# A nanobody on the helical face of an ACB domain

The nanobody covered a mostly helical surface of a eukaryotic ACB domain-containing protein. Lysines and a tyrosine lined that face, beside a loop carrying a methionine, a phenylalanine and an aspartate. Every structure and binding effect described here was computed, and none was measured.

Target sequence: MPKTFEEAAAAIKDWNPTNQPSNDDKLTIYALYKQATVGDNNTPRPGMFDLTGKAKHDAWTAKKGLSQEDAKAAYVAEVERQMSVYQ

Starting nanobody: EVQLVESGGGLVRAGGSLRLSCAASLRTGPGYTLTMGWFRQDPGKEREFVAAINLVLDETSYPDSVKGRFTISKDNARNAVYLQMNNLKPEDTAVYYCAVRINNFIRDDERLYWGQGTQVTVSS

Structure prediction before any mutation:
């Protein structure tokens, strides 16, 4: 059976593959999670010292306009894709 | 637990150079990323951002006040970052603090640690 959004989020929490996902793949998971749980990113862009936060912020901002329901479906699909690719 | 050890401060004449070091004891897990950097502060004033490097993305960041004069770099073998400060000016005089921002790419889990500071004094 396909994972629910909640099951996919729980699976990601303890997921530790030997072959780690790329930084872009990690950011995609984060961005879809935030779009699914919060919606569009309306927070200010982080400052000069928060370089990881800037990357996360920008990835989430790129999902603007995707409904929370569609973001949940995309999140589940992406988690399942990454877990099949990275072991 | 993150432990930060700073060194390399001192007294130097204007136009001179110093290299600050910050060694970090890092215990991290999957999905983590680190940004290390430097701030400086005169007593009674707010800390001013000086330089940052993201150890995973290899991106660096500097304010205009130090661009072209200061360079941040990393040394993975020594688990350290360095701030090379060239063409120093009296206004660069401050206590310099190493900082580490630990972030997770997937979760909203962010922690910020500060070193104890090292004095840099630039005489005219």
């Amino acid at each position: 059976m396909p994972k629910t959004f909640e099951e996919a989020a729980a699976a990601i929490k303890d997921w530790n593959p030997t072959n780690q996902p790329s930084n872009d793949d990690k950011l995609t998971i984060y961005a879809l999670y935030k779009q699914a749980t919060v919606g569009d990113n309306n927070t200010p862009r982080p400052g000069m010292f928060d370089l990881t936060g800037k990357a996360k912020h920008d990835a989430w901002t790129a999902k603007k306009g995707l409904s929370q329901e569609d973001a949940k479906a995309a999140y589940v699909a992406e988690v399942e894709r990454q877990m099949s690719v990275y072991q | 637990e993150v432990q930060l050890v700073e060194s390399g401060g001192g007294l130097v004449r204007a136009g001179g150079s110093l290299r600050l070091s910050c060694a970090a004891s890092l215990r991290t897990g999957p999905g983590y990323t680190l940004t290390m950097g430097w701030f400086r502060q005169d007593p009674g004033k707010e800390r001013e951002f000086v330089a940052a490097i993201n150890l995973v993305l290899d991106e660096t960041s500097y304010p205009d006040s130090v661009k072209g004069r200061f360079t941040i770099s990393k040394d993975n073998a020594r688990n350290a970052v360095y701030l090379q400060m060239n063409n120093l000016k009296p206004e660069d005089t401050a206590v310099y603090y190493c900082a580490v921002r630990i972030n997770n790419f997937i979760r909203d889990d962010e922690r910020l640690y500060w070193g104890q500071g090292t004095q840099v004094t630039v005489s005219s």

Numbering runs sequentially along each chain and follows no antibody scheme. Each round made replacements in the incumbent, the best binder up to that point, and was judged against it.

## CDR3 and the loop-facing pocket

In round 1, where threonine stood in place of Arg107, predicted affinity was preserved. Both residues hydrogen-bonded to target Lys56 through the backbone, which suggests the side chain mattered little. The binder's Ser61 gained contact with target Leu51, while its Asn103 lost a hydrogen bond to target Lys56. The incumbent stayed.

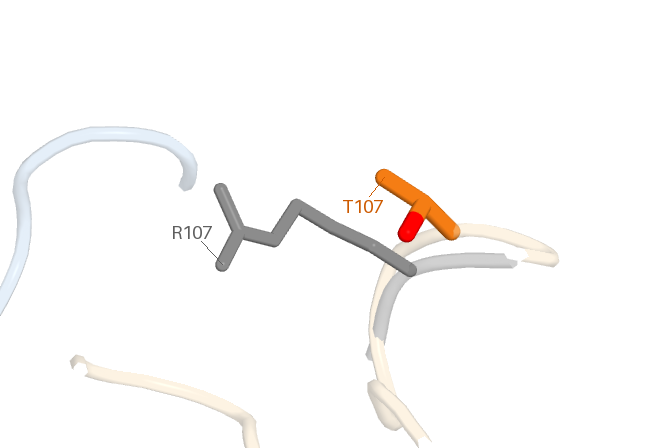
Threonine in place of Arg107, with the old side chain gray and the new one orange; target residues, blue in the close-ups, were too distant to draw here. The close-ups each come from a single predicted structure, whose polar contacts are dashed; the discussion ignores those that don't recur across predictions.

Once leucine was in place of Phe105, in round 2, predicted affinity was much higher. The phenylalanine had rested against target Asn23, Lys26, Leu27 and Thr52. Leucine kept all but Thr52, and the binder's Asp108 settled against target Tyr30. A smaller aliphatic side chain probably fitted this helical patch more comfortably than a rigid ring. This design became the incumbent.

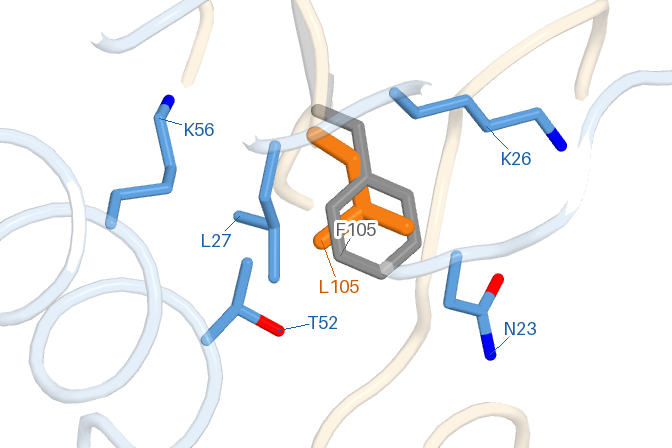
Leucine in place of Phe105, among target Asn23, Lys26, Leu27, Thr52 and Lys56.

After round 3 put leucine in place of Ala52 and asparagine in place of Arg101, the modelled interface was plausibly far less stable. Leucine added target Met48 to alanine's contact with target Phe49. Asparagine still touched that ring but lacked arginine's salt bridge to target Asp50. The binder's own Phe49 lost contact with the target's, and its Ser61 lost a hydrogen bond to the backbone of target Met48. Crowding, the missing charge or both may have been responsible, and the pair was dropped.

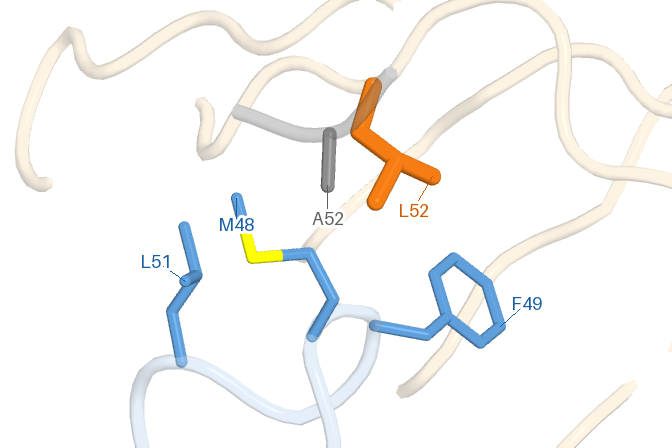
Leucine in place of Ala52, beside target Met48, Phe49 and Leu51.

Predicted affinity decreased in round 4, with leucine in place of Ile106. Isoleucine had lain against target Lys26, and leucine reached Ile29 as well. The added contact did not explain the decline, and isoleucine stayed.

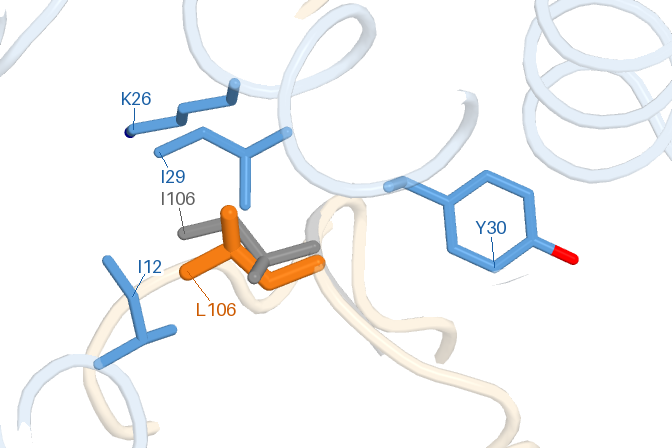
Leucine in place of Ile106, near target Ile12, Lys26, Ile29 and Tyr30.

## Charged positions in CDR2 and CDR3

Where round 5 set leucine in place of Glu59, predicted affinity slipped. Either side chain only grazed target Leu51, so the hydrophobic replacement gained no real packing. Elsewhere, the binder's Asp108 lost its packing against target Tyr30, a change with no obvious link to this position. Glutamate was retained.

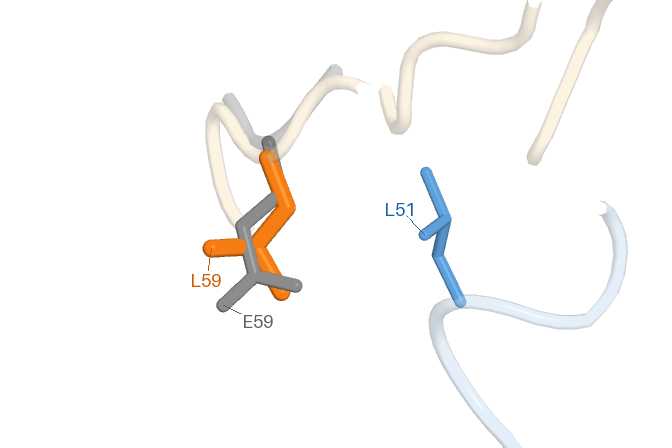
Leucine in place of Glu59, next to target Leu51.

Once lysine was in place of Leu105 and alanine in place of Glu110, in round 6, affinity was expected to be far lower. No reliable bound arrangement emerged, so the new contacts could not be read. Alanine removed a negative charge near target Asp50, which might have helped, but lysine put a positive charge where leucine had nestled against target Lys26 and Leu27. The lysine was a plausible culprit, though it was never tested alone. Neither was kept.

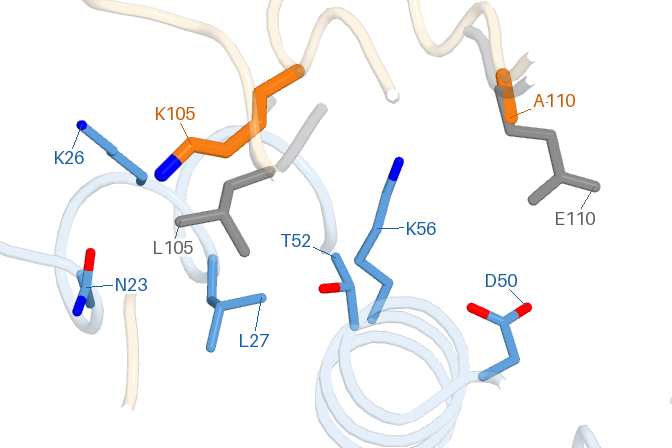
Lysine in place of Leu105 and alanine in place of Glu110, with target Asn23, Lys26, Leu27, Asp50, Thr52 and Lys56.

With phenylalanine in place of Asp108, in round 7, the modelled interface was plausibly much less stable. Aspartate had hydrogen-bonded to target Tyr30 and formed salt bridges with Lys34 and Lys56. Phenylalanine could do neither and merely brushed Lys56, while the binder's Pro30 came away from target Asn16. This basic patch appeared to need a carboxylate, and aspartate remained.

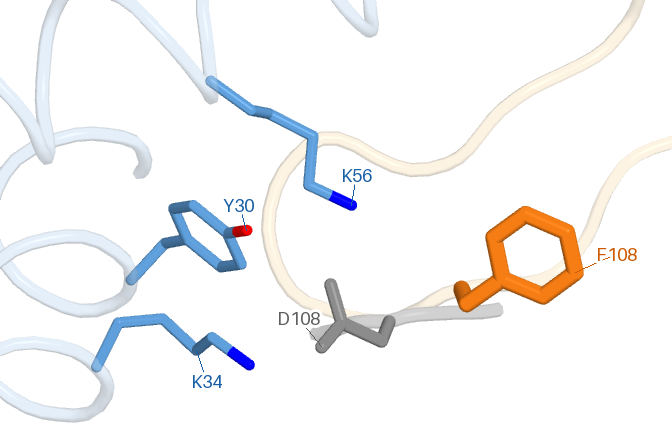
Phenylalanine in place of Asp108, facing target Tyr30, Lys34 and Lys56.

## Around target Thr52, Lys56 and Lys26

Round 8 brought isoleucine in place of Thr60 and serine in place of Asn103, and predicted affinity increased. Position 60 stayed at the fringe of target Leu51, and serine lay against target Thr52 as asparagine had. The binder's Ala52 gained contact with target Leu51, and its Thr33 traded a hydrogen bond to target Thr52 for packing. The fit may have shifted favorably, but neither replacement could be credited alone. Both entered the incumbent.

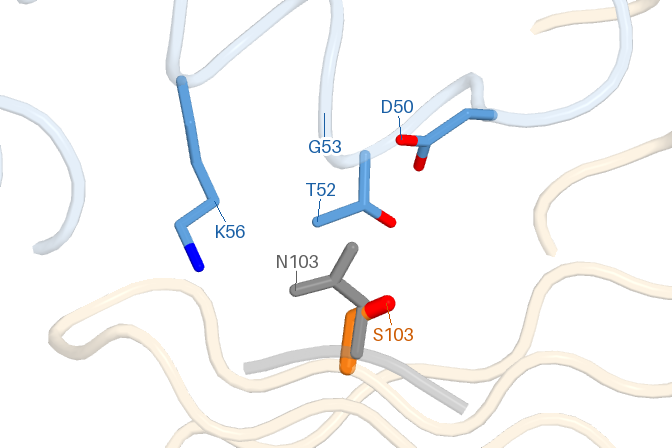
Serine in place of Asn103, near target Asp50, Thr52, Gly53 and Lys56.

Where leucine was put in place of Ile106 on this new background, in round 9, predicted affinity slipped. This time both side chains touched target Lys26 and Ile29. Together with round 4, the result hinted that isoleucine's β-branched shape suited the loop in a way the contacts did not reveal. Isoleucine was kept.

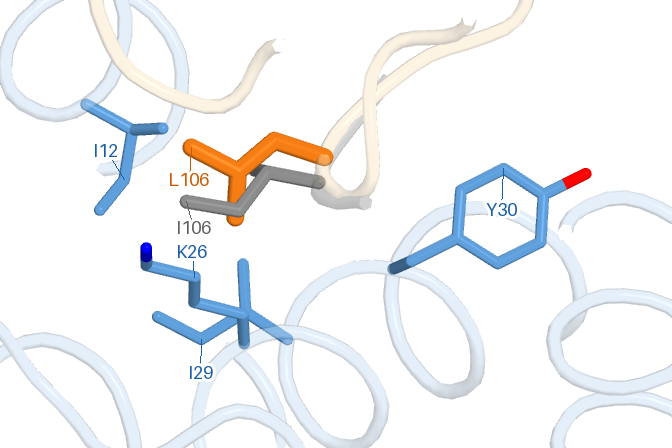
Leucine in place of Ile106, beside target Ile12, Lys26, Ile29 and Tyr30.

Once proline was in place of Asn104, in round 10, predicted affinity was far lower. The backbone hydrogen bond to target Lys56 survived, but the binder's Asp108 lost its salt bridge to that lysine. Proline restricts backbone angles and removes an amide hydrogen, so it may have strained CDR3. It was not carried forward.

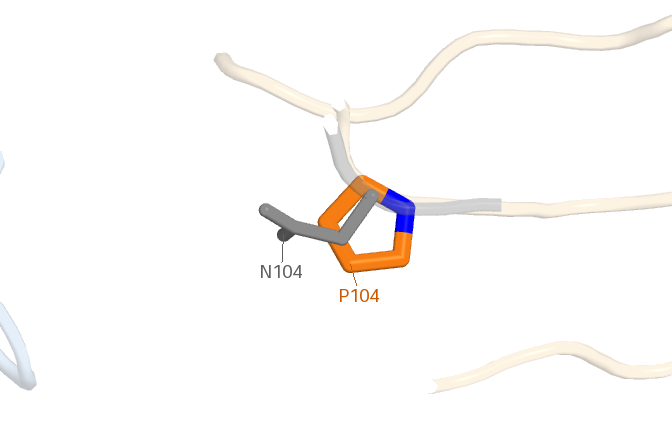
Proline in place of Asn104, with no target residue near enough to draw.

The modelled interface was plausibly far less stable after round 11, which put tryptophan in place of Gly31 and valine in place of Thr33. Glycine had hardly reached target Gln20 and Lys26, whereas tryptophan spread over Ile12, Trp15, Pro21 and Lys26. Valine lacked threonine's hydroxyl and drew back from target Thr52, and the binder's Leu105 lost touch with target Asn23. The large ring may have displaced neighboring loops, or the hydroxyl may have been missed. Both replacements were discarded.

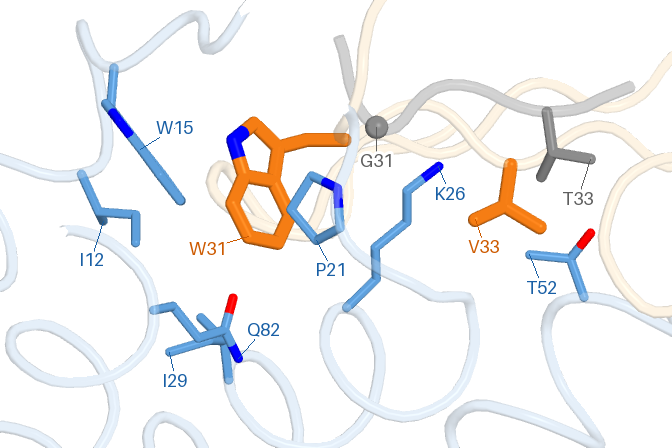
Tryptophan in place of Gly31 and valine in place of Thr33, with target Ile12, Trp15, Pro21, Lys26 and Thr52 among the residues shown.

## The rim of the interface

Following glutamine in place of Val56, in round 12, computed affinity increased. Both residues only skimmed target Asn23. The binder's Thr33 went from packing on target Thr52 back to hydrogen-bonding with it, and its Asp108 lost packing against target Tyr30. A polar side chain may have suited this polar edge better, though the contacts gave no clear reason. Glutamine joined the incumbent.

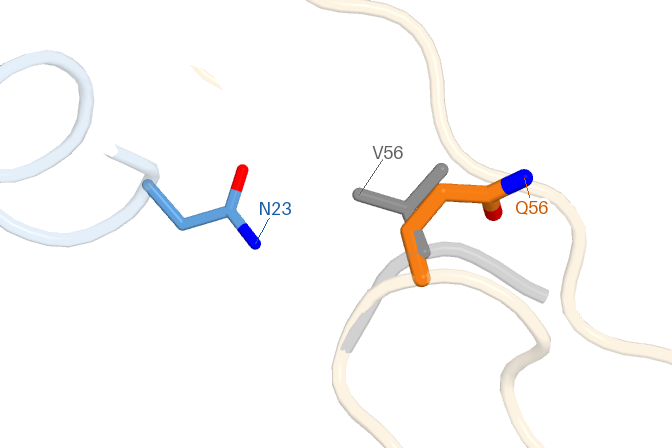
Glutamine in place of Val56, next to target Asn23.

Where round 13 put leucine in place of Glu59, predicted affinity was essentially preserved. Glutamate now lay against target Leu51, and leucine did the same. Its penalty in round 5 thus seemed to depend on the background, but leucine brought no gain in either setting. The incumbent stood.

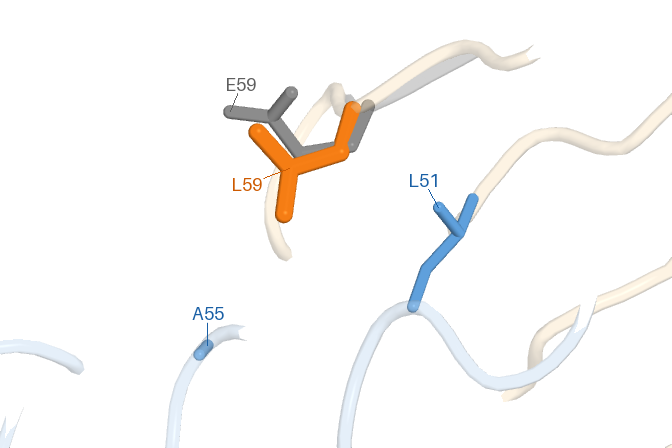
Leucine in place of Glu59, near target Leu51 and Ala55.

Once asparagine was in place of Gly31 and threonine in place of Arg107, in round 14, predicted affinity was higher. Asparagine hydrogen-bonded to target Lys26, which glycine had scarcely approached, and the backbone of the binder's Pro30 bonded to the same lysine. Threonine kept the backbone bond to target Lys56. The binder's Leu57 gained contact with target Thr52, while its Asp108 lost the salt bridge to target Lys56. Threonine alone had been neutral in round 1, so asparagine was the likelier contributor, although the background had since changed. Both were carried forward.

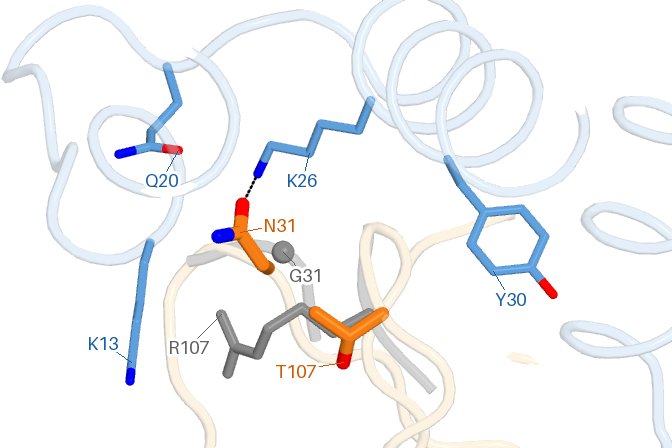
Asparagine in place of Gly31 and threonine in place of Arg107, with target Lys13, Gln20, Lys26 and Tyr30.

After glutamate in place of Pro30 and isoleucine in place of Thr35, in round 15, the modelled interface was plausibly much less stable. Glutamate kept proline's contacts with target Gln20 and Lys26. Isoleucine added target Asp50 and Thr52 to threonine's contacts with Phe49 and Leu51. However, the binder's Gln56 lost a backbone hydrogen bond to target Asn23, and its Leu57 left target Thr52. Extra bulk at 35 or a looser CDR1 could have been the cause, and the pair was set aside.

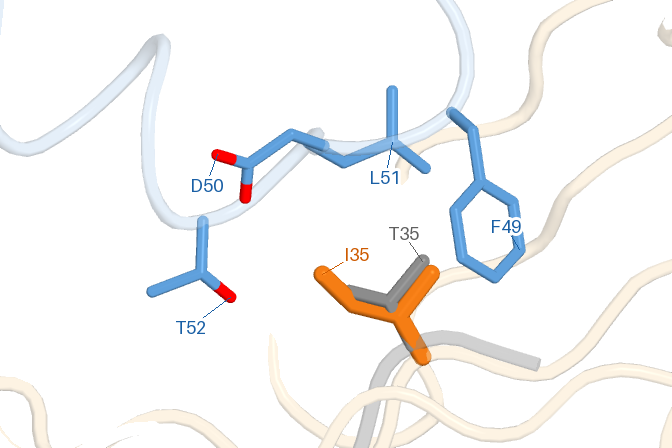
Isoleucine in place of Thr35, against target Phe49, Asp50, Leu51 and Thr52.

## The basic patch and the Thr52 contacts

Predicted affinity was maintained in round 16, with glutamate in place of Asp108. Glutamate kept the hydrogen bond to target Tyr30 and the salt bridge to Lys34, and also leaned on the tyrosine, while the binder's Leu57 lost contact with target Thr52. Read alongside round 7, this suggested that the acidic group mattered more than its exact reach. The incumbent kept aspartate.

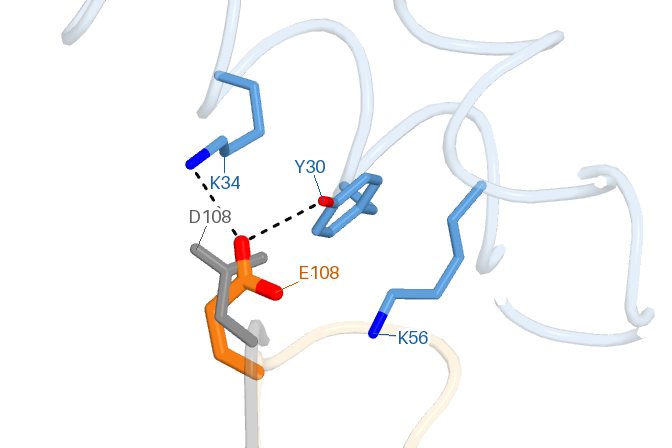
Glutamate in place of Asp108, facing target Tyr30, Lys34 and Lys56.

Where round 17 put valine in place of Leu57 and glycine in place of Ser103, predicted affinity fell sharply. Leucine had spanned target Asn23 and Thr52, but valine only just reached Asn23. Glycine gave up most of serine's contact with target Thr52. Shortening both side chains probably left that threonine poorly covered, though their separate shares were unknown. Neither was adopted.

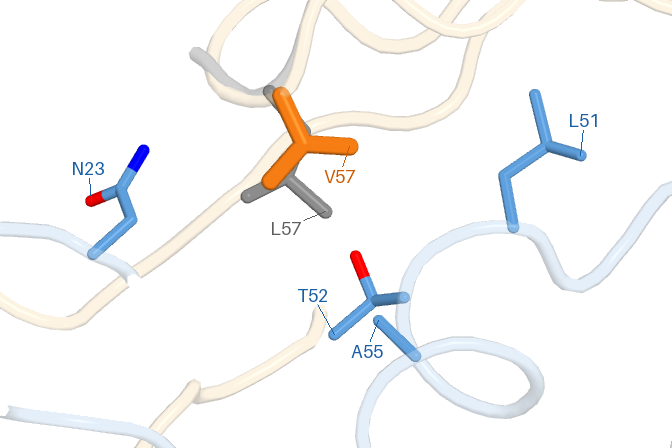
Valine in place of Leu57, near target Asn23, Leu51, Thr52 and Ala55.

## The resulting interface

The best design overall came from round 14 and carried Asn31, Gln56, Ile60, Ser103, Leu105 and Thr107. It was predicted to bind far better than the starting nanobody, with a confidently modelled interface.

Final nanobody: EVQLVESGGGLVRAGGSLRLSCAASLRTGPNYTLTMGWFRQDPGKEREFVAAINLQLDEISYPDSVKGRFTISKDNARNAVYLQMNNLKPEDTAVYYCAVRISNLITDDERLYWGQGTQVTVSS

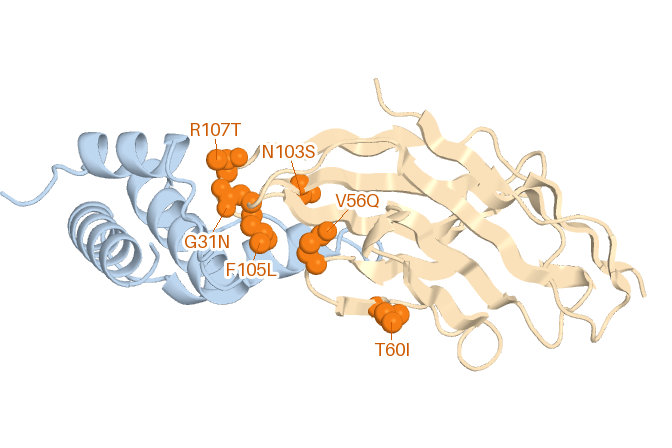
The final complex, with the target pale blue, the binder pale orange and the side chains that differ from the start as orange spheres.

On the helical face, the predictions favored a medium-sized aliphatic residue at binder position 105, against target Asn23, Lys26 and Leu27, with isoleucine at 106. They favored an acid at 108 for target Tyr30 and Lys34. Binder positions 104 and 107 held target Lys56 through their backbones, and 107 accepted arginine or threonine.

Around target Phe49, the favored designs kept the binder's aromatic Phe39 and Phe49, its small Thr35, Ala52 and Ala99, and Arg101 paired with target Asp50. Binder Thr33, Asn54, Leu57 and Ser103 covered target Thr52. At the rim, the predictions leaned toward amides at 31 and 56.

They argued against phenylalanine at 105 or 108, proline at 104 and leucine at 106. Less certainly, because each came paired with another replacement, they warned against added bulk at 31, 35 or 52, lysine at 105, loss of Pro30, Thr33 or Arg101, and shorter side chains at 57 and 103.